# Mutating an antibody Fv against a helix-hairpin-helix protein

The target is a helix-hairpin-helix DNA-binding motif class 1 domain-containing protein from Myxococcia.

Target sequence: MQTSYTQITRQFFFIALFLLGMTAPAMAKKSAIKGVININTATPEQLTLLPRVGKKIAARIIKYRVKFKKFKSTTELMKVRGIGKKTFAKMKKNLTTQQPTKFTLAN

Starting heavy (HC) and light (LC) variable domains, each numbered sequentially: VH: QVQLQQSGAELVKPGASVKLSCTPSGFTITDYEMQWVKQRPEQGLEWIGRINPKKRETKYDPKFQGKATITADTSSNTAYLQLSSLTSEDTAVYYCASSSSDNGAAGYLDYWGQGTTVTVSS VL: DIEMTQSPSSLGVSVGEKVTMSCKSSQNLLNISQNISLLAWYQQKPGQSPKLLIYWAFFQESGVPDRFTGTGSGTDFTLTISSVKAEDLAVYYCQQDYKGLFTFGAGTKLELK

Computed backbone of the complex, before any changes:
């Protein structure tokens, strides 16, 4: 949906401003997302919307898909350093390799 | 620890050729693209070109076609830059640098050598 | 062909000041298949080799302090230093990869007042 991307852009801007304007915040907790993020096509910014995924883990996700062309399944995300079983379980509902990225921010 | 060790400074006469070397430690050049960058005194950076040693493919900035030849010797783990028909415009520091060869999407130079100074004087 | 415009050419700042510098490409640097912008930023201190700061427009290279951030996509890119330190005296270069051809910007020289 075209409307979803417009809402995403606005929310993403606010998250980036908080990270820039605060001295050393750890990763701020993000609103839950409704829908899915395609880990093969997601932008760096979209990947950082996933639970426990900051810039460092997002970079590793992208380096993996660059090196191997794509993730063959969502479970391959656990091959990325920093994403173990517990972390993967928290984001599993929001992942796809088969559908386009489509989500809205909850609340 | 990755290091790109470059050959020593060169003082050469106009019209001559020079061959510079770059030998990485900490990786094998067939896993990388080896790149060359020129910097004239107090000037900016100019990309010369690169080699993919595994595919034996080169690419050059059009400005350096006919001036520069980039080769690699996988047995010595060494990349080379040859500069021909030297003029004063070739007086510069020449850096080697490396980038990942993973599917052509790297787009940046993560490791840099110390540079080799080439001085062309009559 | 492809142009890379970097501005300003030089910038005088005080320690603690926020600094921004711009890099603009005549071509869209988005790699559509991987959805990353092929734009990098380098720092070159006097007498030293260039050092990678930011890759894919967004990510800090390992060991780069958090005060260095990259933003932008497509054609317009910004490097920000949130609070300049004396050790940040350098020339900053952007570099694009467009269809396998690398081009550096002319550089922005950061000078301390």
């Amino acid at each position: 949906m075209q409307t979803s991307y417009t809402q995403i852009t606005r929310q993403f801007f606010f998250i980036a401003l908080f990270l820039l304007g605060m001295t050393a915040p750890a990763m701020a907790k993000k609103s839950a997302i409704k829908g899915v993020i395609n880990i093969n096509t997601a932008t760096p910014e979209q990947l950082t919307l996933l639970p426990r995924v900051g810039k460092k883990i997002a970079a590793r996700i992208i380096k993996y898909r660059v090196k191997f062309k794509k993730f063959k399944s969502t479970t391959e995300l656990m091959k990325v350093r920093g994403i173990g079983k517990k972390t993967f379980a928290k984001m599993k509902k929001n992942l796809t390799t088969q559908q386009p990225t489509k989500f809205t921010l909850a609340n | 620890q990755v290091q790109l060790q470059q050959s020593g400074a060169e003082l050469v006469k106009p019209g001559a050729s020079v061959k510079l070397s770059c030998t990485p430690s900490g990786f094998t050049i067939t896993d990388y693209e080896m790149q060359w960058v020129k910097q004239r005194p107090e000037q900016g950076l100019e990309w010369i070109g690169r080699i993919n040693p595994k595919k034996r493919e080169t690419k050059y900035d059009p400005k350096f076609q006919g001036k520069a030849t980039i080769t690699a010797d996988t047995s010595s783990n060494t990349a080379y830059l040859q500069l021909s028909s030297l003029t004063s415009e070739d007086t510069a520091v020449y850096y080697c640098a490396s980038s990942s060869s993973d599917n052509g999407a790297a787009g940046y130079l993560d490791y840099w050598g110390q540079g080799t100074t080439v001085t062309v004087s009559s | 062909d492809i142009e890379m415009t970097q501005s300003p050419s030089s910038l005088g700042v005080s320690v603690g000041e926020k600094v921004t510098m711009s890099c603009k490409s005549s071509q869209n640097l988005l790699n559509i298949s991987q959805n990353i912008s092929l734009l990098a930023w380098y720092q070159q201190k006097p007498g030293q080799s260039p050092k990678l700061l930011i890759y894919w427009a967004f990510f800090q290279e390992s060991g780069v302090p958090d005060r260095f951030t990259g933003t932008g996509s497509g054609t317009d890119f910004t490097l920000t230093i949130s609070s300049v330190k004396a050790e940040d005296l350098a020339v900053y270069y952007c570099q694009q990869d467009y269809k396998g051809l690398f081009t550096f910007g002319a550089g922005t020289k950061l000078e301390l007042k």

All structures and binding outcomes here come from computational prediction, not measurement.

## 1. HC D102Y, A105V; LC N35Q, F58I

I'd call HC D102Y and A105V with LC N35Q and F58I a predicted winner over the starting design. In CDR-H3, HC Asp102 touches only target Lys67, whereas tyrosine also covers Val66. HC Val105 keeps alanine's contact with that same target valine, so more nonpolar surface here may be the benefit.

LC Gln35 gives up asparagine's hydrogen bond to the target's Thr41 backbone and rests against Ala42 and Thr43. LC Ile58 keeps target Pro44, loses Glu45, and meets Lys55 through a backbone hydrogen bond. No single mutation can take the credit, and all four enter the baseline, the best design so far.

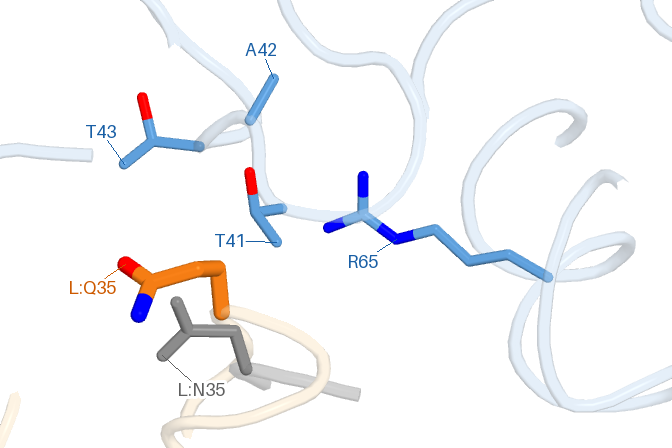
LC N35Q beside target Thr41, Ala42, Thr43 and Arg65, with the old side chain gray, the new one orange and target residues blue. The close-ups each come from a single predicted structure, whose polar contacts are dashed; the text counts only contacts that most of the models share.

## 2. HC Y102K, N103F, V105I; LC Y55V

Compared with the baseline, the binder carrying HC Y102K, N103F and V105I with LC Y55V shows a large loss of predicted affinity. HC Lys102 only grazes target Lys67, plausibly because like charges repel. HC Phe103 spreads along target residues 66 to 69 but cannot make asparagine's side-chain hydrogen bonds to their backbone. HC Ile105 still meets target Val66, while the short LC Val55 scarcely reaches target Lys63. A new salt bridge from LC Glu61 to that lysine does not rescue the mutant.

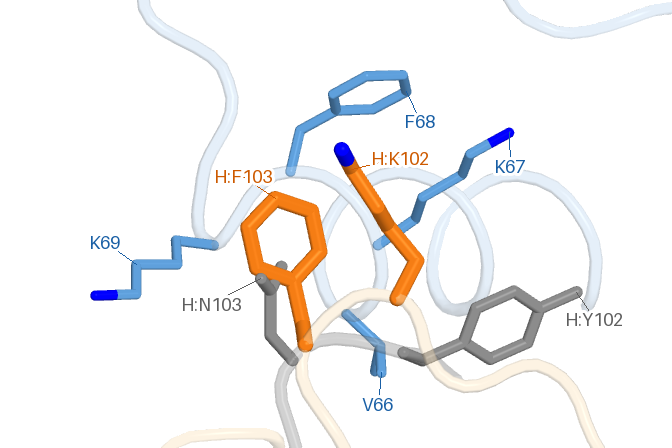
HC N103F and Y102K with target Val66, Lys67, Phe68 and Lys69.

## 3. HC Y102L, Y108V; LC S33T

Against the target, HC Y102L and Y108V with LC S33T make for a worse predicted binder. HC Leu102 replaces the ring's packing on target Val66 and Lys67 with a backbone hydrogen bond to Lys67. Its neighbor, HC Asn103, loses both backbone partners and its contact with target Lys69, suggesting the loop sits differently. HC position 108 loses a faint touch on target Lys63, and LC position 33 remains marginal. The baseline stays.

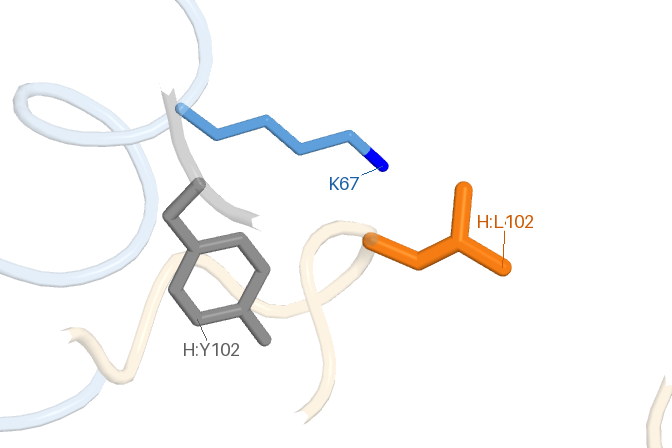
HC Y102L near target Lys67, with the old binder laid onto the new pose.

## 4. HC T28S, S100E; LC Y55F

For the mutant HC T28S, S100E and LC Y55F, predicted target binding is enhanced. HC Ser100 has no steady contact, but glutamate forms a salt bridge with target Lys67, a natural pairing on this lysine-rich helix. LC Phe55, a framework residue, keeps tyrosine's contact with target Lys63 and adds Ala59, whose methyl group suits a nonpolar ring.

Either change could explain the gain, which comes although HC Asn103 loses its hydrogen bond to target Val66. HC position 28 stays out of contact. All three mutations join the baseline.

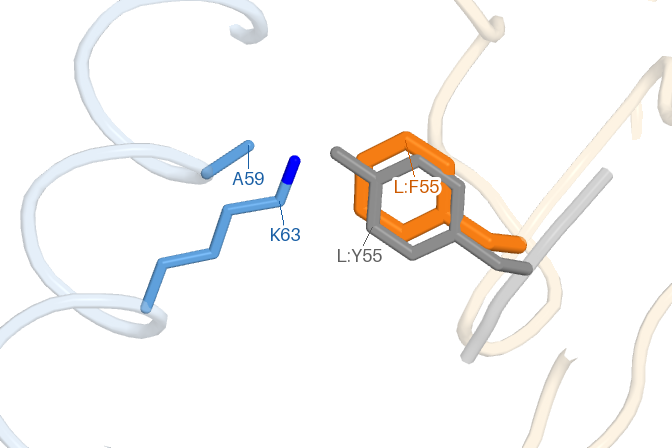
LC Y55F with target Ala59 and Lys63.

## 5. HC E100A, N103W; LC Q34E, I36V

I'd call HC E100A and N103W with LC Q34E and I36V a loser for predicted binding, by a wide margin. HC Ala100 forfeits the salt bridge to target Lys67, while LC Glu34 turns a hydrogen bond with target Arg65 into a salt bridge. HC Trp103 and LC Val36 keep their respective target partners, Lys69 and Ile62, and LC Gln35 slips off target Ala42. These modest shifts do not explain so large a drop. Nothing is kept.

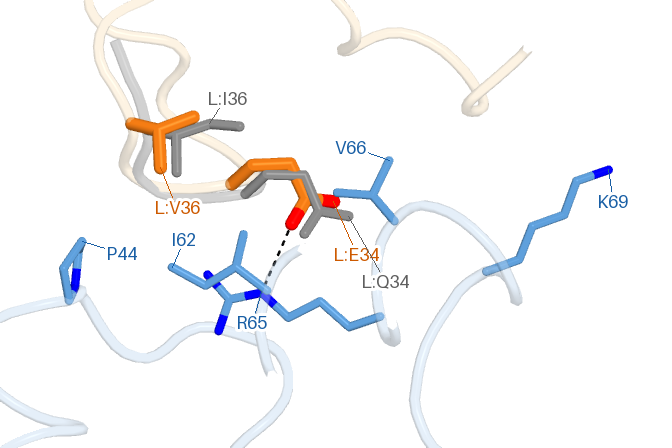
LC Q34E and I36V among target Pro44, Ile62, Arg65, Val66 and Lys69.

## 6. HC N103L; LC S33Y, Q34F, F59I

Relative to the baseline, HC N103L with LC S33Y, Q34F and F59I brings a steep fall in expected affinity. LC Phe59 spans target Pro44, Lys55, Ala59 and Ile62, but isoleucine reaches only Ala59. That shrunken footprint is a likely cause.

LC Phe34 also loses glutamine's side-chain hydrogen bond to target Arg65, though the backbone one survives. HC Leu103 leaves target Lys69, the HC Glu100 salt bridge breaks, and LC Tyr33 stays peripheral. The baseline is unchanged.

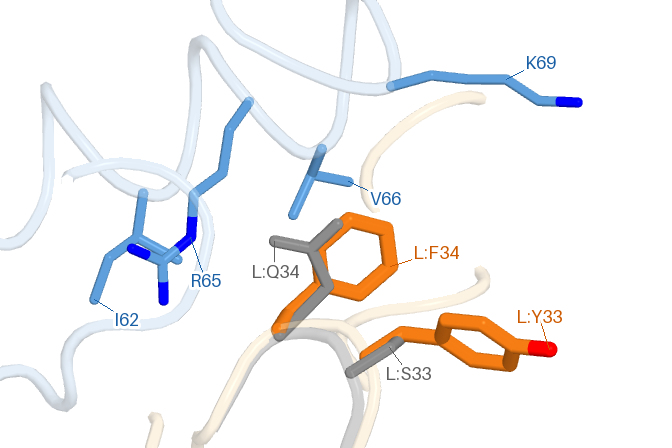
LC Q34F and S33Y with target Ile62, Arg65, Val66 and Lys69.

## 7. HC Y102W; LC Q35I, I36F, F55S

HC Y102W with LC Q35I, I36F and F55S makes for a far worse predicted binder. The mutant cannot be placed reliably on the target, so its contacts are unknown. Serine at LC 55 removes the ring lying on target Ala59 and Lys63, while larger rings at LC 36 and HC 102 might crowd target Ile62 and Val66. These remain guesses, and the mutant is dropped.

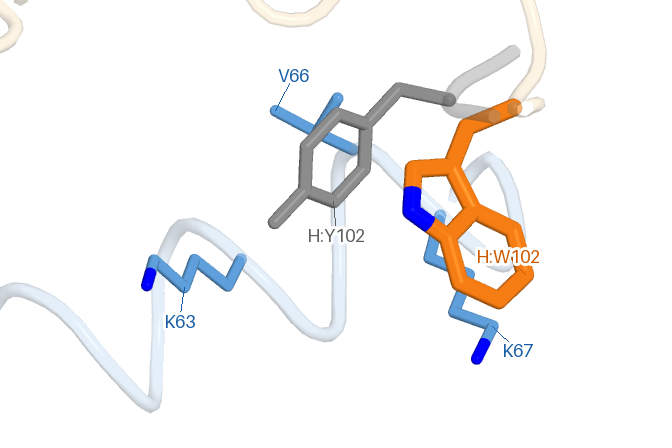
HC Y102W laid onto the earlier design's pose, near target Lys63, Val66 and Lys67.

## 8. HC E100R; LC Q35Y, F59G

With HC E100R and LC Q35Y and F59G, modelled binding is greatly diminished. Again, no trustworthy binding geometry emerges. Arginine puts a positive charge where glutamate paired with target Lys67, glycine deletes the broadly packed LC Phe59 ring, and tyrosine adds bulk by target Ala42 and Thr43. Any of these could contribute, and none is retained.

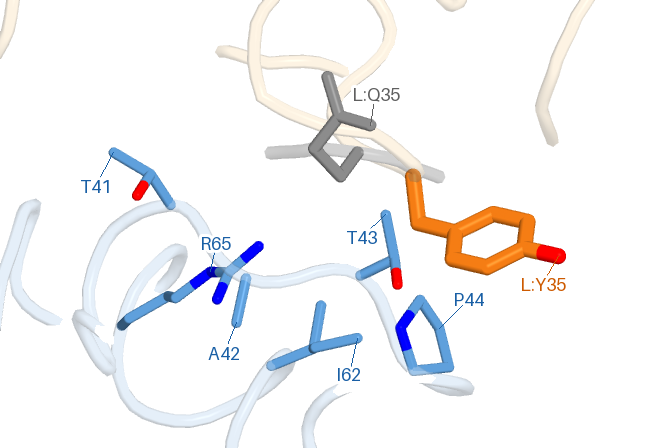
LC Q35Y with target Thr41, Ala42, Thr43, Pro44, Ile62 and Arg65.

## 9. HC N103S, Y108F; LC I58L

I'd call HC N103S and Y108F with LC I58L a predicted loser. The shorter HC Ser103 no longer reaches target Lys69. HC Phe108 brushes target Lys63 as tyrosine did, and LC Leu58 still sits on target Pro44. Even conservative substitutions can be costly together, though these contacts do not settle which is responsible. The baseline holds.

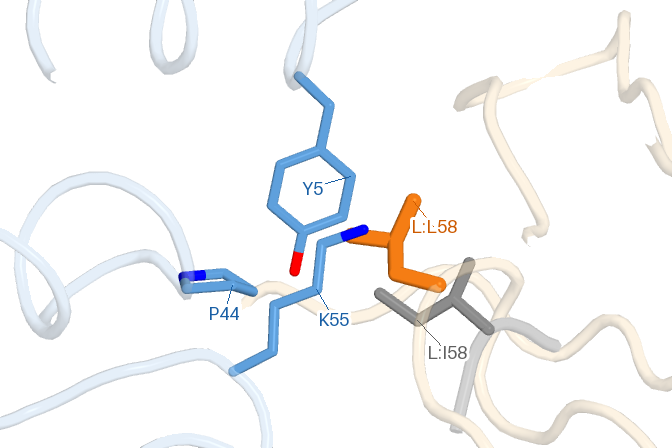
LC I58L with target Tyr5, Pro44 and Lys55.

## 10. HC Y102P, Y108L; LC Q35L

Compared with the baseline, the binder carrying HC Y102P and Y108L with LC Q35L loses much of its predicted affinity. HC Pro102 keeps target Lys67 but abandons Val66, and proline may also constrain the loop. HC Leu108 has no steady contact, LC Leu35 loses target Ala42, and LC Ile58 leaves target Pro44. HC Asn103 regains a hydrogen bond to target Val66, apparently too little to compensate. The mutant is set aside.

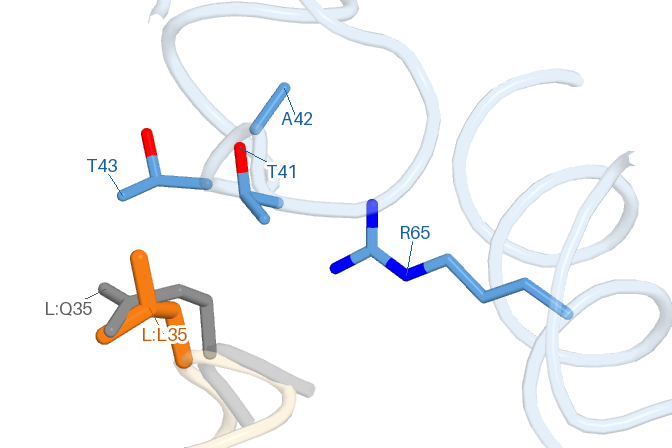
LC Q35L beside target Thr41, Ala42, Thr43 and Arg65.

## 11. HC S101P, N103E; LC E61D, L101T

Against the target, HC S101P and N103E with LC E61D and L101T make for an essentially unchanged predicted binder. HC Glu103 loses asparagine's contact with target Lys69, and the other three positions have no steady contact before or after. The salt bridge from HC Glu100 to target Lys67 also disappears, suggesting that neither interaction is indispensable. With no gain, the baseline stays.

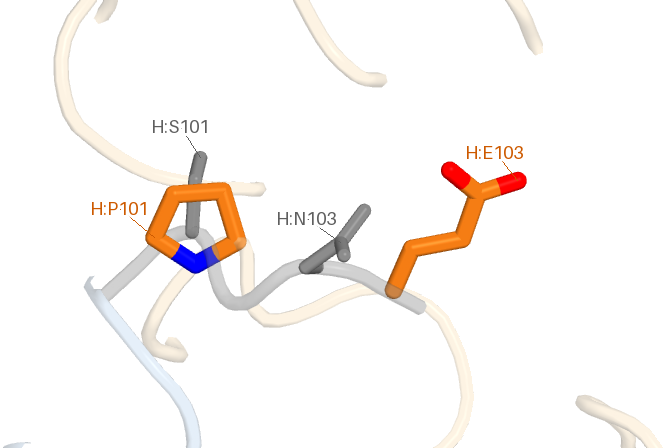
HC N103E and S101P, with the old binder laid onto the new pose and no target residue close enough to draw.

## 12. HC S28T, N103E; LC I32T, L101M

For the mutant HC S28T, N103E and LC I32T, L101M, expected binding is roughly preserved. HC Glu103 again leaves target Lys69, now just skimming Val66, while LC Ile58 picks up target Lys55. The other mutated positions make no lasting contact. Glutamate thus seems tolerated at HC 103, perhaps because the nearby target surface is positive, but the baseline is retained.

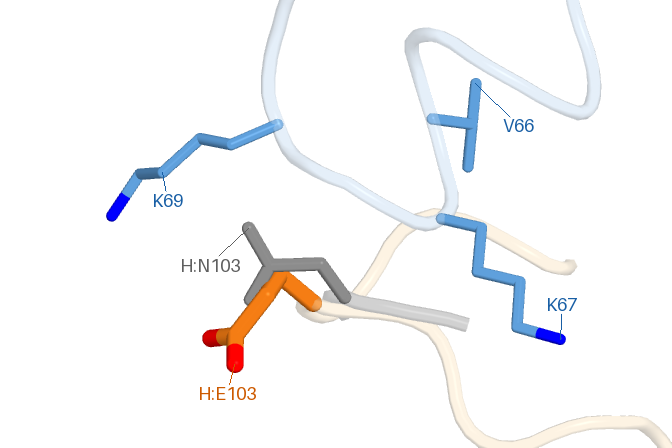
HC N103E with target Val66, Lys67 and Lys69.

## 13. HC Y32R, R56G; LC Q35N, I58F

I'd call HC Y32R and R56G with LC Q35N and I58F about neutral for predicted binding. Both LC mutations restore starting residues. LC Asn35 recovers its hydrogen bond to the target's Thr41 backbone, and LC Phe58 covers target Pro44, Glu45, Thr48 and Lys55. Neither HC position engages the target, yet the HC Glu100 salt bridge is lost.

Gains and losses may cancel, or the first mutant may owe its advantage mainly to its HC mutations. The baseline is not replaced.

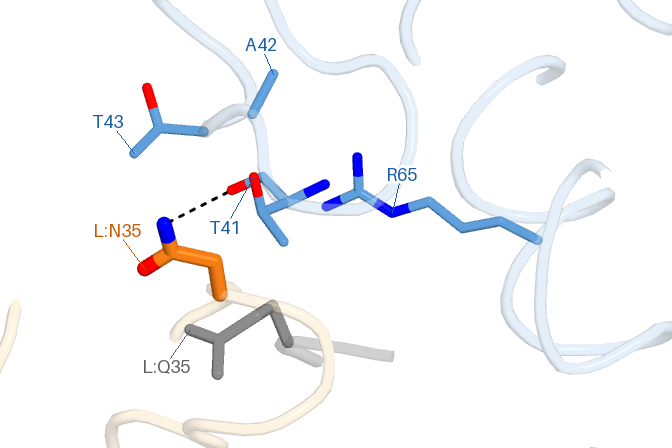
LC Q35N beside target Thr41, Ala42, Thr43 and Arg65.

## 14. HC E100D, Y108K; LC F55P, F59E

Relative to the baseline, HC E100D and Y108K with LC F55P and F59E cause a severe loss of computed affinity. The complex has no dependable pose to inspect. Both LC rings on target Ala59 are gone, and glutamate at LC 59 would bring charge to the nonpolar Pro44 and Ile62 patch. HC Asp100 shortens the reach to target Lys67, and HC Lys108 might repel target Lys63. None of these is adopted.

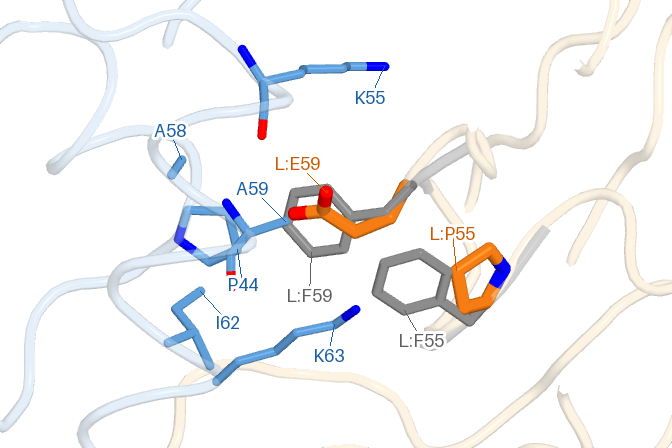
LC F59E and F55P laid onto the earlier design's pose, with target Pro44, Lys55, Ala58, Ala59, Ile62 and Lys63.

## What this target wants

The best design is mutant 4, which has a confidently modelled interface and is predicted to bind better than the start. It carries HC T28S, S100E, D102Y and A105V, with LC N35Q, Y55F and F58I.

Final sequence: VH: QVQLQQSGAELVKPGASVKLSCTPSGFSITDYEMQWVKQRPEQGLEWIGRINPKKRETKYDPKFQGKATITADTSSNTAYLQLSSLTSEDTAVYYCASSESYNGVAGYLDYWGQGTTVTVSS VL: DIEMTQSPSSLGVSVGEKVTMSCKSSQNLLNISQQISLLAWYQQKPGQSPKLLIFWAIFQESGVPDRFTGTGSGTDFTLTISSVKAEDLAVYYCQQDYKGLFTFGAGTKLELK

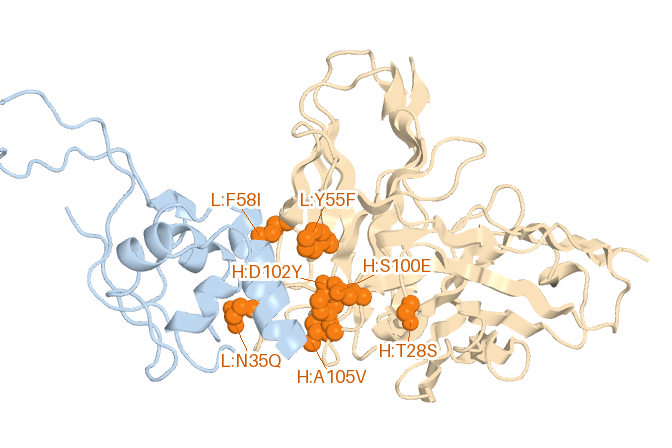
The whole final complex, with the target pale blue, the binder pale orange and side chains that differ from the start as orange spheres.

Because mutations always come in groups, preferences at single positions are inferences. The predictions favor aromatic cover for the target's Pro44, Ala59, Ile62 and Lys63, supplied by LC Phe55, Phe59 and the never-mutated Trp56. LC Ile36 adds packing on target Ile62, and LC 58 accepts isoleucine or phenylalanine over target Pro44.

Around target Val66 and Lys67, they favor HC Tyr102 and Val105, with Glu100 offering a salt bridge that seems helpful but dispensable. Polar residues suit the edges: LC Gln34 at target Arg65, glutamine or asparagine at LC 35, and asparagine or glutamate at HC 103.

The predictions argue against removing the rings at LC 55 and 59, placing positive charge near the target's lysines, or putting large hydrophobic residues at HC 103 or LC 34 and 35. HC Tyr108 is also best left alone: despite its slight contact, every mutant that replaces it is predicted to bind worse.